The target was a bacterial cyclase: MATAIIEHWLEDYDRWLKVYTEHGPARVAAGMAGATVNQDVNDPNHAYVIKKDADLAAFKAFMDNPELKELMQAAGVKDIRVHIIGEGSVHDG

The starting minibinder was: NNYLLKQKKLKLFPVPMPDGGTKYVITASDGEVFYFENEKELEEFMRENGIKRSDAEVQPVLP

Structure prediction before any mutation:
């Protein structure tokens, strides 16, 4: 299983989060695992959507939607950066 | 009750699936959520409730 981390640079976190929350049922219908949404501690409009145990095929199906860029712009997303990373190992310290 | 549902603000989410098919979700302004496995189920639901696709705001899904 992989982890997807999607950095978002946003015009307004609360406005974007409202849209993101409304779309939750649709993400569930797609079989997407839940996510945490974490803000940078110094910039409330820099957020990280972290999807552990991501279904990469479902994620790719959404990312391939040609309307996605317009939707993201309408929700106030200025830019994103996608990281696909493998399972981690646990370490002290 | 199809009449009451039509009076609500509706959103329709086409949900692309990895196999190339599409599922659908309707959300209503009162918090109700309806799930459909395919377009046939969606169309049957809309017909039974007296709603058309134009009655809902269609949105792609934020991943």
């Amino acid at each position: 299983m992989a982890t997807a981390i999607i950095e978002h640079w946003l015009e307004d976190y609360d406005r974007w989060l409202k849209v993101y929350t409304e779309h939750g049922p649709a993400r569930v219908a797609a079989g997407m695992a839940g996510a945490t949404v974490n803000q940078d501690v110094n910039d409330p409009n820099h957020a990280y959507v972290i999807k552990k145990d991501a279904d990469l095929a479902a994620f790719k199906a959404f990312m391939d939607n040609p309307e996605l860029k317009e939707l993201m712009q309408a929700a106030g997303v200025k830019d994103i950066r996608v990281h696909i990373i493998g399972e981690g190992s646990v370490h002290d310290g | 009750n199809n009449y009451l549902l039509k009076q609500k603000k509706l959103k329709l989410f086409p949900v692309p699936m990895p196999d190339g098919g599409t599922k659908y979700v309707i959300t209503a302004s009162d918090g109700e959520v309806f799930y459909f496995e395919n377009e046939k189920e969606l169309e049957e639901f809309m017909r039974e409730n007296g709603i058309k696709r134009s009655d809902a705001e269609v949105q792609p899904v934020l991943p």

All structures and binding effects described here were predicted by computer rather than measured.

## Variant 1

With T27R + P63I, the binder was predicted to hold the target less firmly, so the starting design remained the baseline. Binder T27, on the second strand, had rested against target P25. The terminal P63 had nestled among target F59, F62 and L68, its backbone hydrogen-bonding to Y20 and K51. The variant could not be placed reliably, leaving the cause unclear.

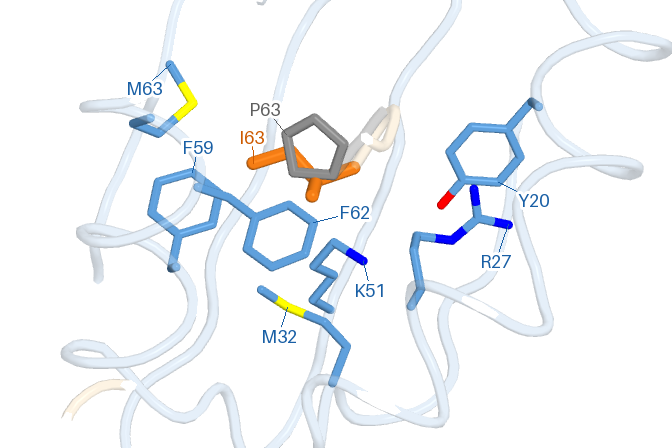
P63I near target Y20, K51, F59 and F62, with the old side chain gray, the new one orange and target residues blue. In every panel, a dashed line is a polar contact in that particular model; the discussion ignores those that don't recur across predictions.

## Variant 2

Predicted affinity fell after K23R + P60W. Binder K23 had only grazed target A29, while P60, in the C-terminal tail, had lain against target E67 and L71. No dependable binding mode emerged. Replacing a rigid proline with bulky tryptophan may have disturbed the tail.

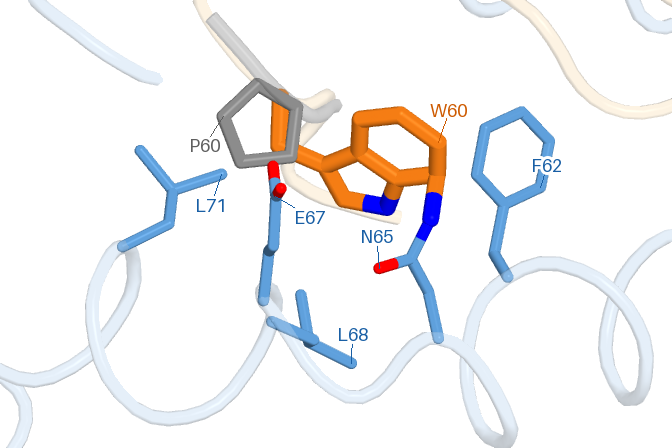
P60W beside target N65, E67, L68 and L71.

## Variant 3

The modelled grip of N49Y + K52E was about the same as before, and the baseline stayed. These binder positions, in the second helix and the following loop, made no lasting target contact with either set of side chains.

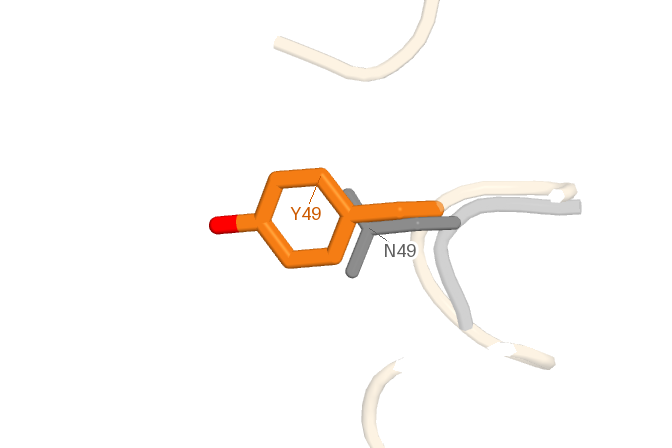
N49Y, with no target residue close enough to show.

## Variant 4

G21S + Q59E was predicted to benefit binding and became the baseline. Binder position 21 stayed clear of the target. In the tail, Q59's hydrogen bond to target H23 gave way to packing by E59, and P63 gained contact with target M63. Glutamate can pair favorably with histidine, but these small shifts did not clearly explain the gain.

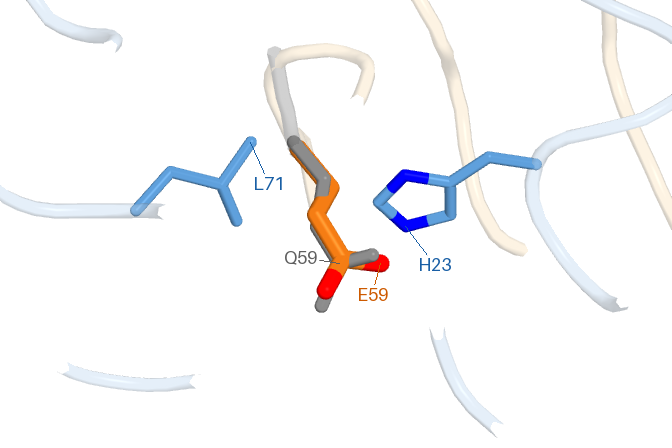
Q59E beside target H23 and L71.

## Variant 5

S21N + P63F diminished computed affinity relative to the baseline. Binder position 21 still touched nothing on the target. At position 63, phenylalanine kept target F59, F62 and M63 and reached M32, but lost L68 and M72. Binder V61 gained target R27, while P16 lost target F62. The larger ring probably fitted this hydrophobic patch less well than proline.

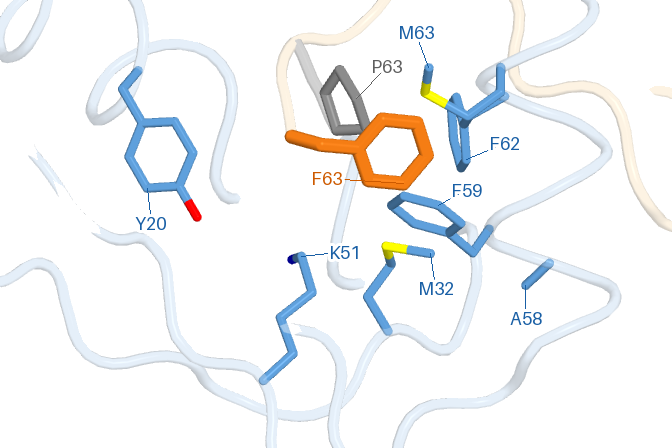
P63F among target M32, F59, F62 and M63.

## Variant 6

With V25K + P63R, the binder was expected to hold the target far less firmly. Binder V25, on the second strand, had covered target P25 and A26. The variant's placement was uncertain, but both substitutions put long, charged side chains where nonpolar ones had been packed, a plausible source of the loss.

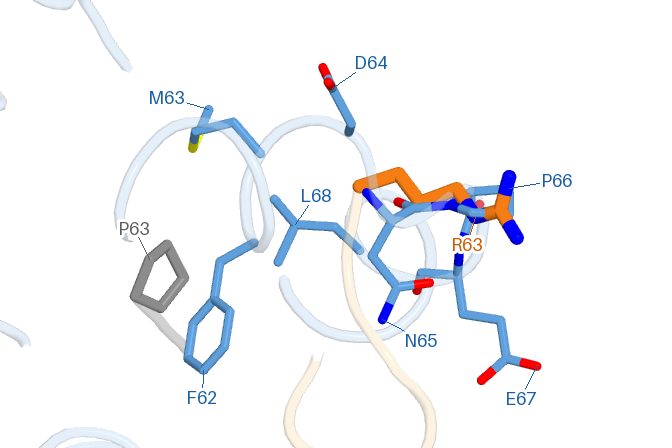
P63R, overlaid on the earlier design's pose, near target F62, M63, E67 and L68.

## Variant 7

Predicted affinity dropped sharply after P16E + V25G. Binder P16, on the first strand, had leaned on target A61 and F62. No trustworthy complex was obtained. Glutamate may have suited that nonpolar surface poorly, while glycine removed the side chain covering target P25 and could have destabilized the sheet.

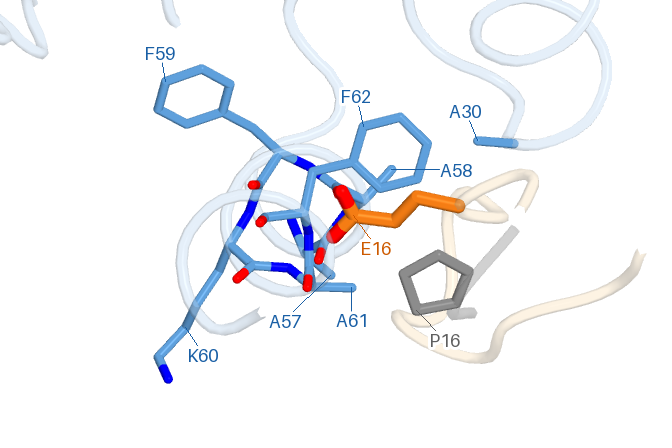
P16E, overlaid on the earlier design's pose, near target A58, A61 and F62.

## Variant 8

The computed grip of P18I + V33L was much looser than before. Binder P18, in a loop, had met target A57 and A58, and V33, on the third strand, had met target P25. Both replacements were hydrophobic, so size or backbone preference may have mattered, but the pose was too uncertain to tell.

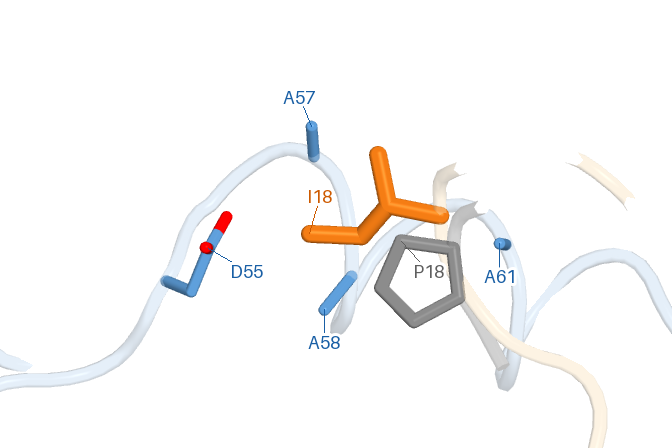
P18I near target A57, A58 and A61.

## Variant 9

Y35V + P63Q was predicted to be detrimental to binding and gave no reliable pose. Binder Y35, on the third strand, had spanned target P25 and A29. Valine's shorter reach, or glutamine's polar amide in the hydrophobic site around position 63, could have been responsible.

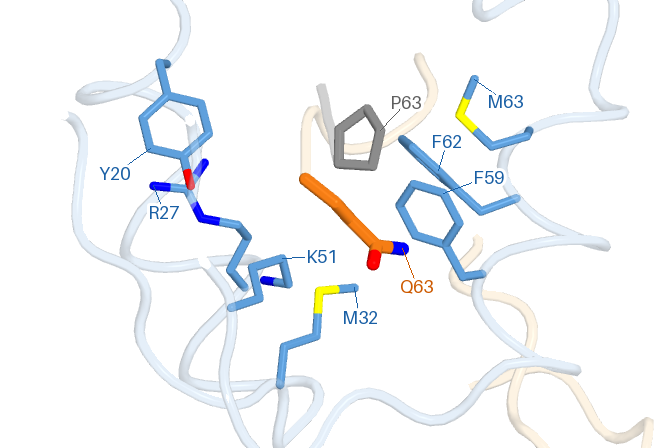
P63Q near target Y20, F59, F62 and M63.

## Variant 10

E59D + L62I lowered computed affinity. Binder E59 had touched target H23. L62 had sat among target V19, Y20, H23, L71 and M72, with backbone hydrogen bonds to H23 and R27. The new contacts could not be established, though aspartate's shorter reach or isoleucine's branching near the backbone may have spoiled the fit.

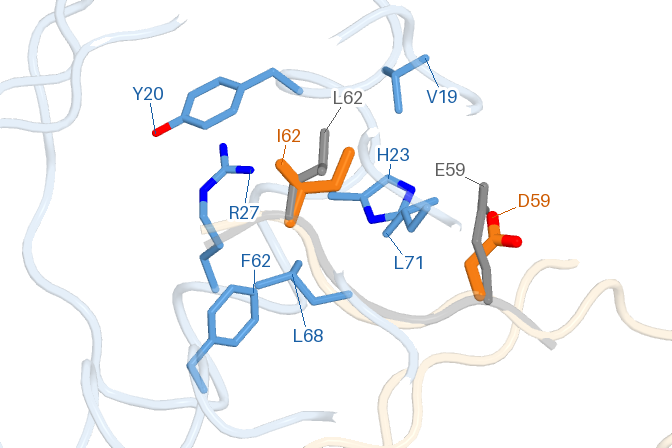
L62I and E59D near target V19, Y20, H23 and L71.

## Variant 11

With I26L + K52S, the binder was predicted to hold the target about as firmly, and neither substitution was kept. Neither binder position, on the second strand and in a loop respectively, engaged the target consistently before or after.

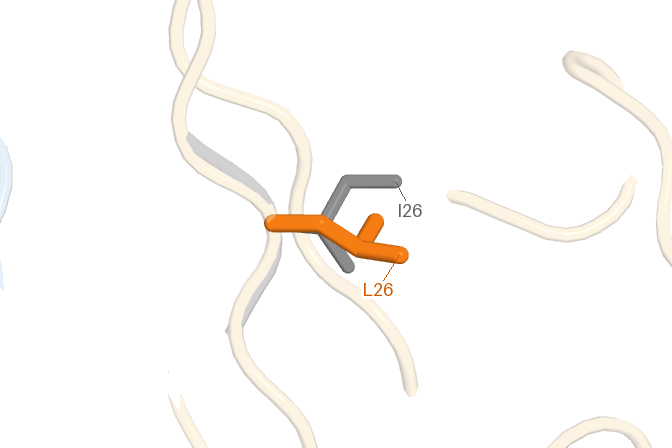
I26L, with no target residue within drawing range.

## Variant 12

Modelled affinity was reduced after K23R + P63S, and the binding mode was unresolved. Small, polar serine would be a poor replacement for proline against target F59, F62 and L68. However, K23R had also been part of variant 2 and could have contributed to both losses.

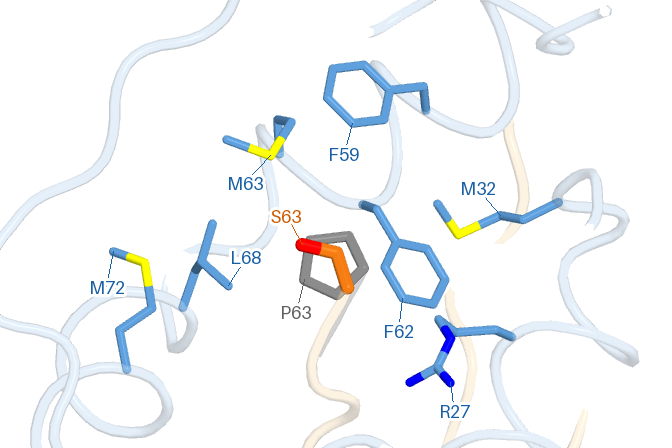
P63S near target F59, F62, M63 and L68.

## Variant 13

The predicted grip of P60L + P63A was looser than the baseline's. Binder L60 preserved proline's contacts with target E67 and L71. A63 made backbone hydrogen bonds to target Y20 and K51 and kept F59 and F62, but no longer reached M63, L68 or M72. Thinner packing, or a floppier tail without its prolines, may have outweighed those bonds.

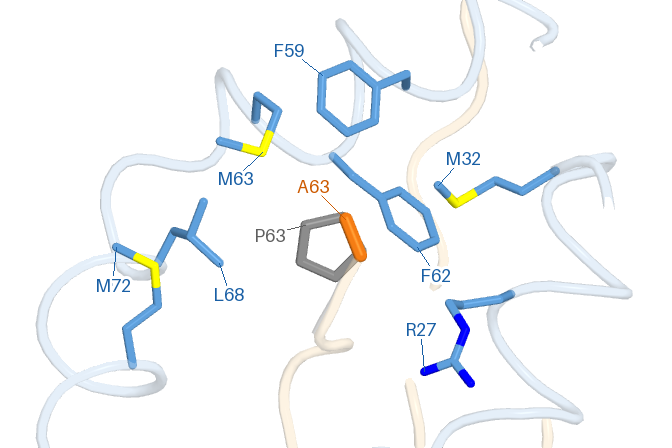
P63A near target F59, F62, M63, L68 and M72.

## Variant 14

P16H + P63G was expected to be strongly detrimental to binding. Both binder prolines had packed against target F62, and without them no convincing pose was found. Histidine added polarity, while glycine offered flexibility and no side chain, so either could have weakened that contact.

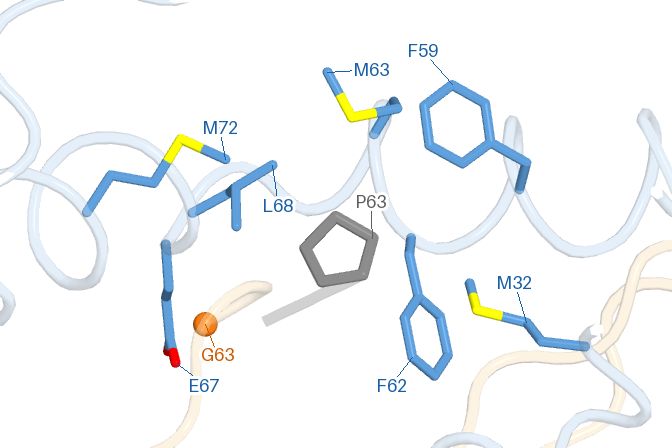
P63G, overlaid on the earlier design's pose, near target F59, F62, M63 and L68.

## Variant 15

P18A + L62M improved computed affinity and became the baseline. Binder A18 gave up target A57 and A58, while M62 retained leucine's partners and backbone hydrogen bonds. Nearby, binder P60 gained a backbone hydrogen bond to target H23, V61 reached R27, and P63 reached M32, although binder V15 lost target A26 and F62. Flexible methionine may have let the tail settle better, but P18A could also have helped.

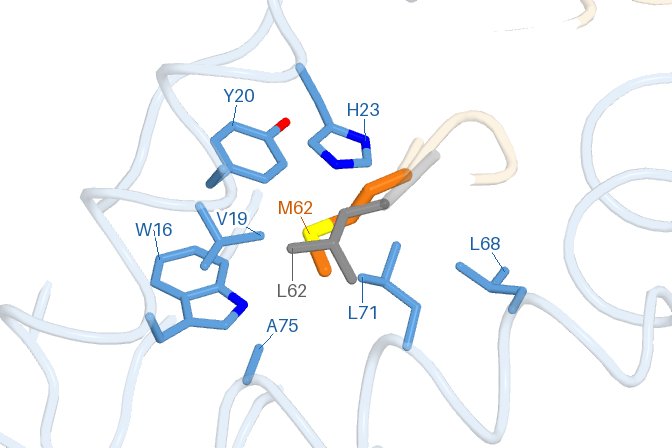
L62M among target W16, V19, Y20, H23 and L71.

## Variant 16

With V61M + M62L, the binder was predicted to hold the target far less firmly. Binder M61 added target H23, A30 and M32 to valine's contacts with A26, R27 and F62, and L62 kept methionine's partners. Binder V15 regained target A26 and P63 hydrogen-bonded to K51, but P60 lost its hydrogen bond to target H23 and P63 lost F59. Since leucine had served in earlier baselines, crowding by M61 was a plausible explanation, despite its wider contacts.

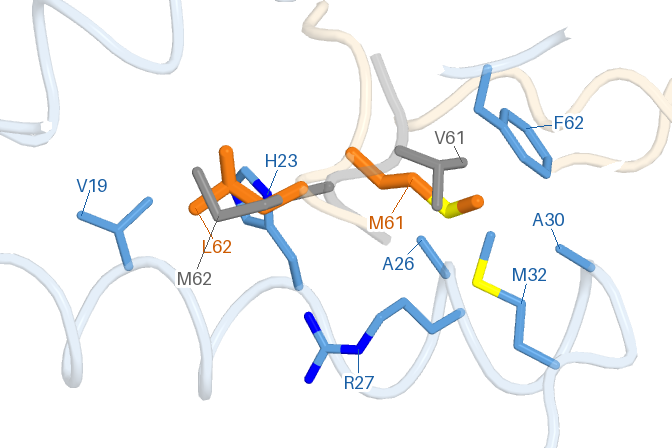
M62L and V61M near target V19, H23, A26, R27 and F62.

## Variant 17

Predicted affinity rose greatly after E59Q + M62W, which became the baseline. The restored binder Q59 only brushed target H23 and L71, losing the hydrogen bond that E59 had by then formed with H23. W62 kept methionine's packing partners and extended to target W16, L68, A75 and V77, retaining the backbone hydrogen bond to R27 but not to H23. Binder V61 lost target A26 and R27, while V15 regained A26. The broad indole probably filled the hydrophobic pocket between the target's helices more completely, though it was not tested alone.

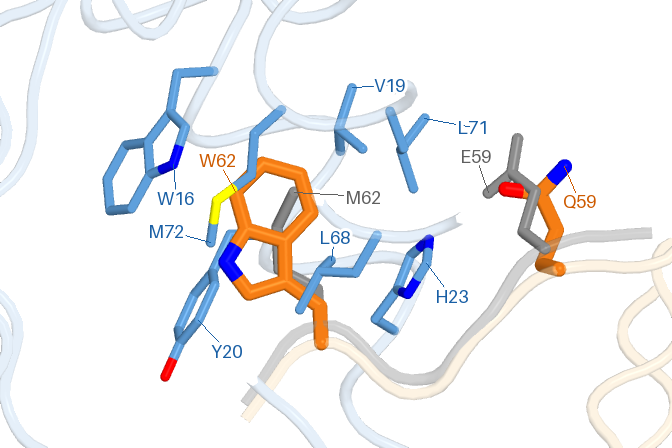
M62W and E59Q near target W16, V19, Y20, H23, L68, L71 and M72.

## Variant 18

The modelled grip of K11R + V33G was looser than before, and the baseline stood. On the binder's first strand, R11 preserved lysine's salt bridge to target E22. G33 lost valine's contact with target P25, making it the likelier cause.

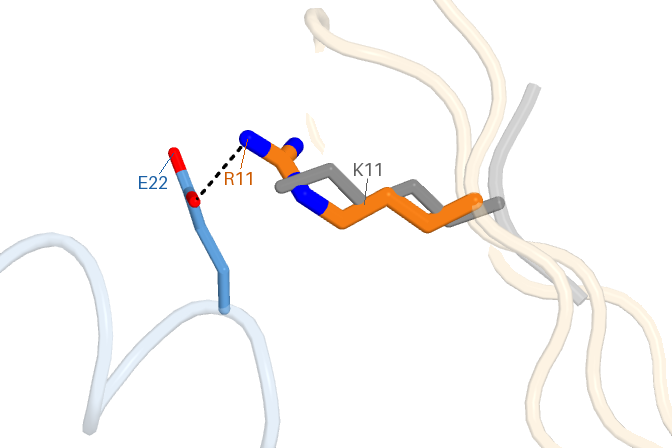
K11R beside target E22.

## The resulting design

Variant 17 was the best design, with a confidently modelled interface and far stronger predicted binding than the start. It carried P18A, G21S and L62W, with position 59 back at glutamine.

Final sequence: NNYLLKQKKLKLFPVPMADGSTKYVITASDGEVFYFENEKELEEFMRENGIKRSDAEVQPVWP

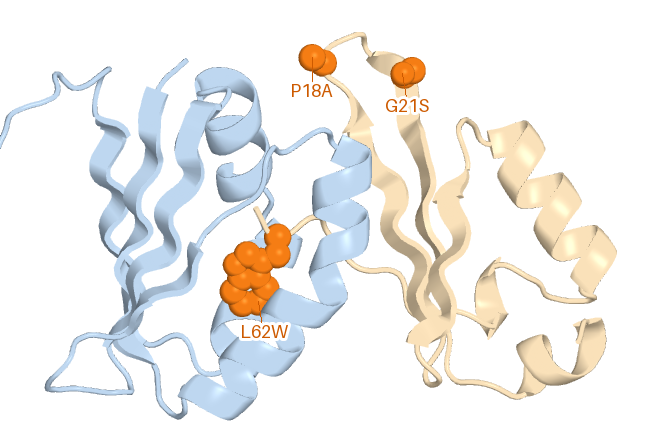
The final complex, with the target pale blue, the binder pale orange and side chains differing from the start as orange spheres.

## What the predictions favored

Because substitutions came in pairs, preferences at single positions remained inferences. The predictions chiefly favored a large aromatic at binder position 62, filling the pocket lined by target W16, V19, Y20, L68, L71 and M72. Around it, they favored proline at 60, compact valine at 61, and proline at 63 against target F59, F62 and M63. Every variant replacing P63 fared worse, whether the new residue was larger, smaller or polar.

On the binder's sheet, the favored surface was largely nonpolar: F13, V15, M17, V25, T27, V33 and Y35 covered the target helix from H23 to A30, and P16 met target F62. A basic residue at binder position 11 paired with target E22.

The predictions argued against adding charge to these nonpolar contacts, cutting packed side chains back to glycine, and adding bulk at the positions flanking W62.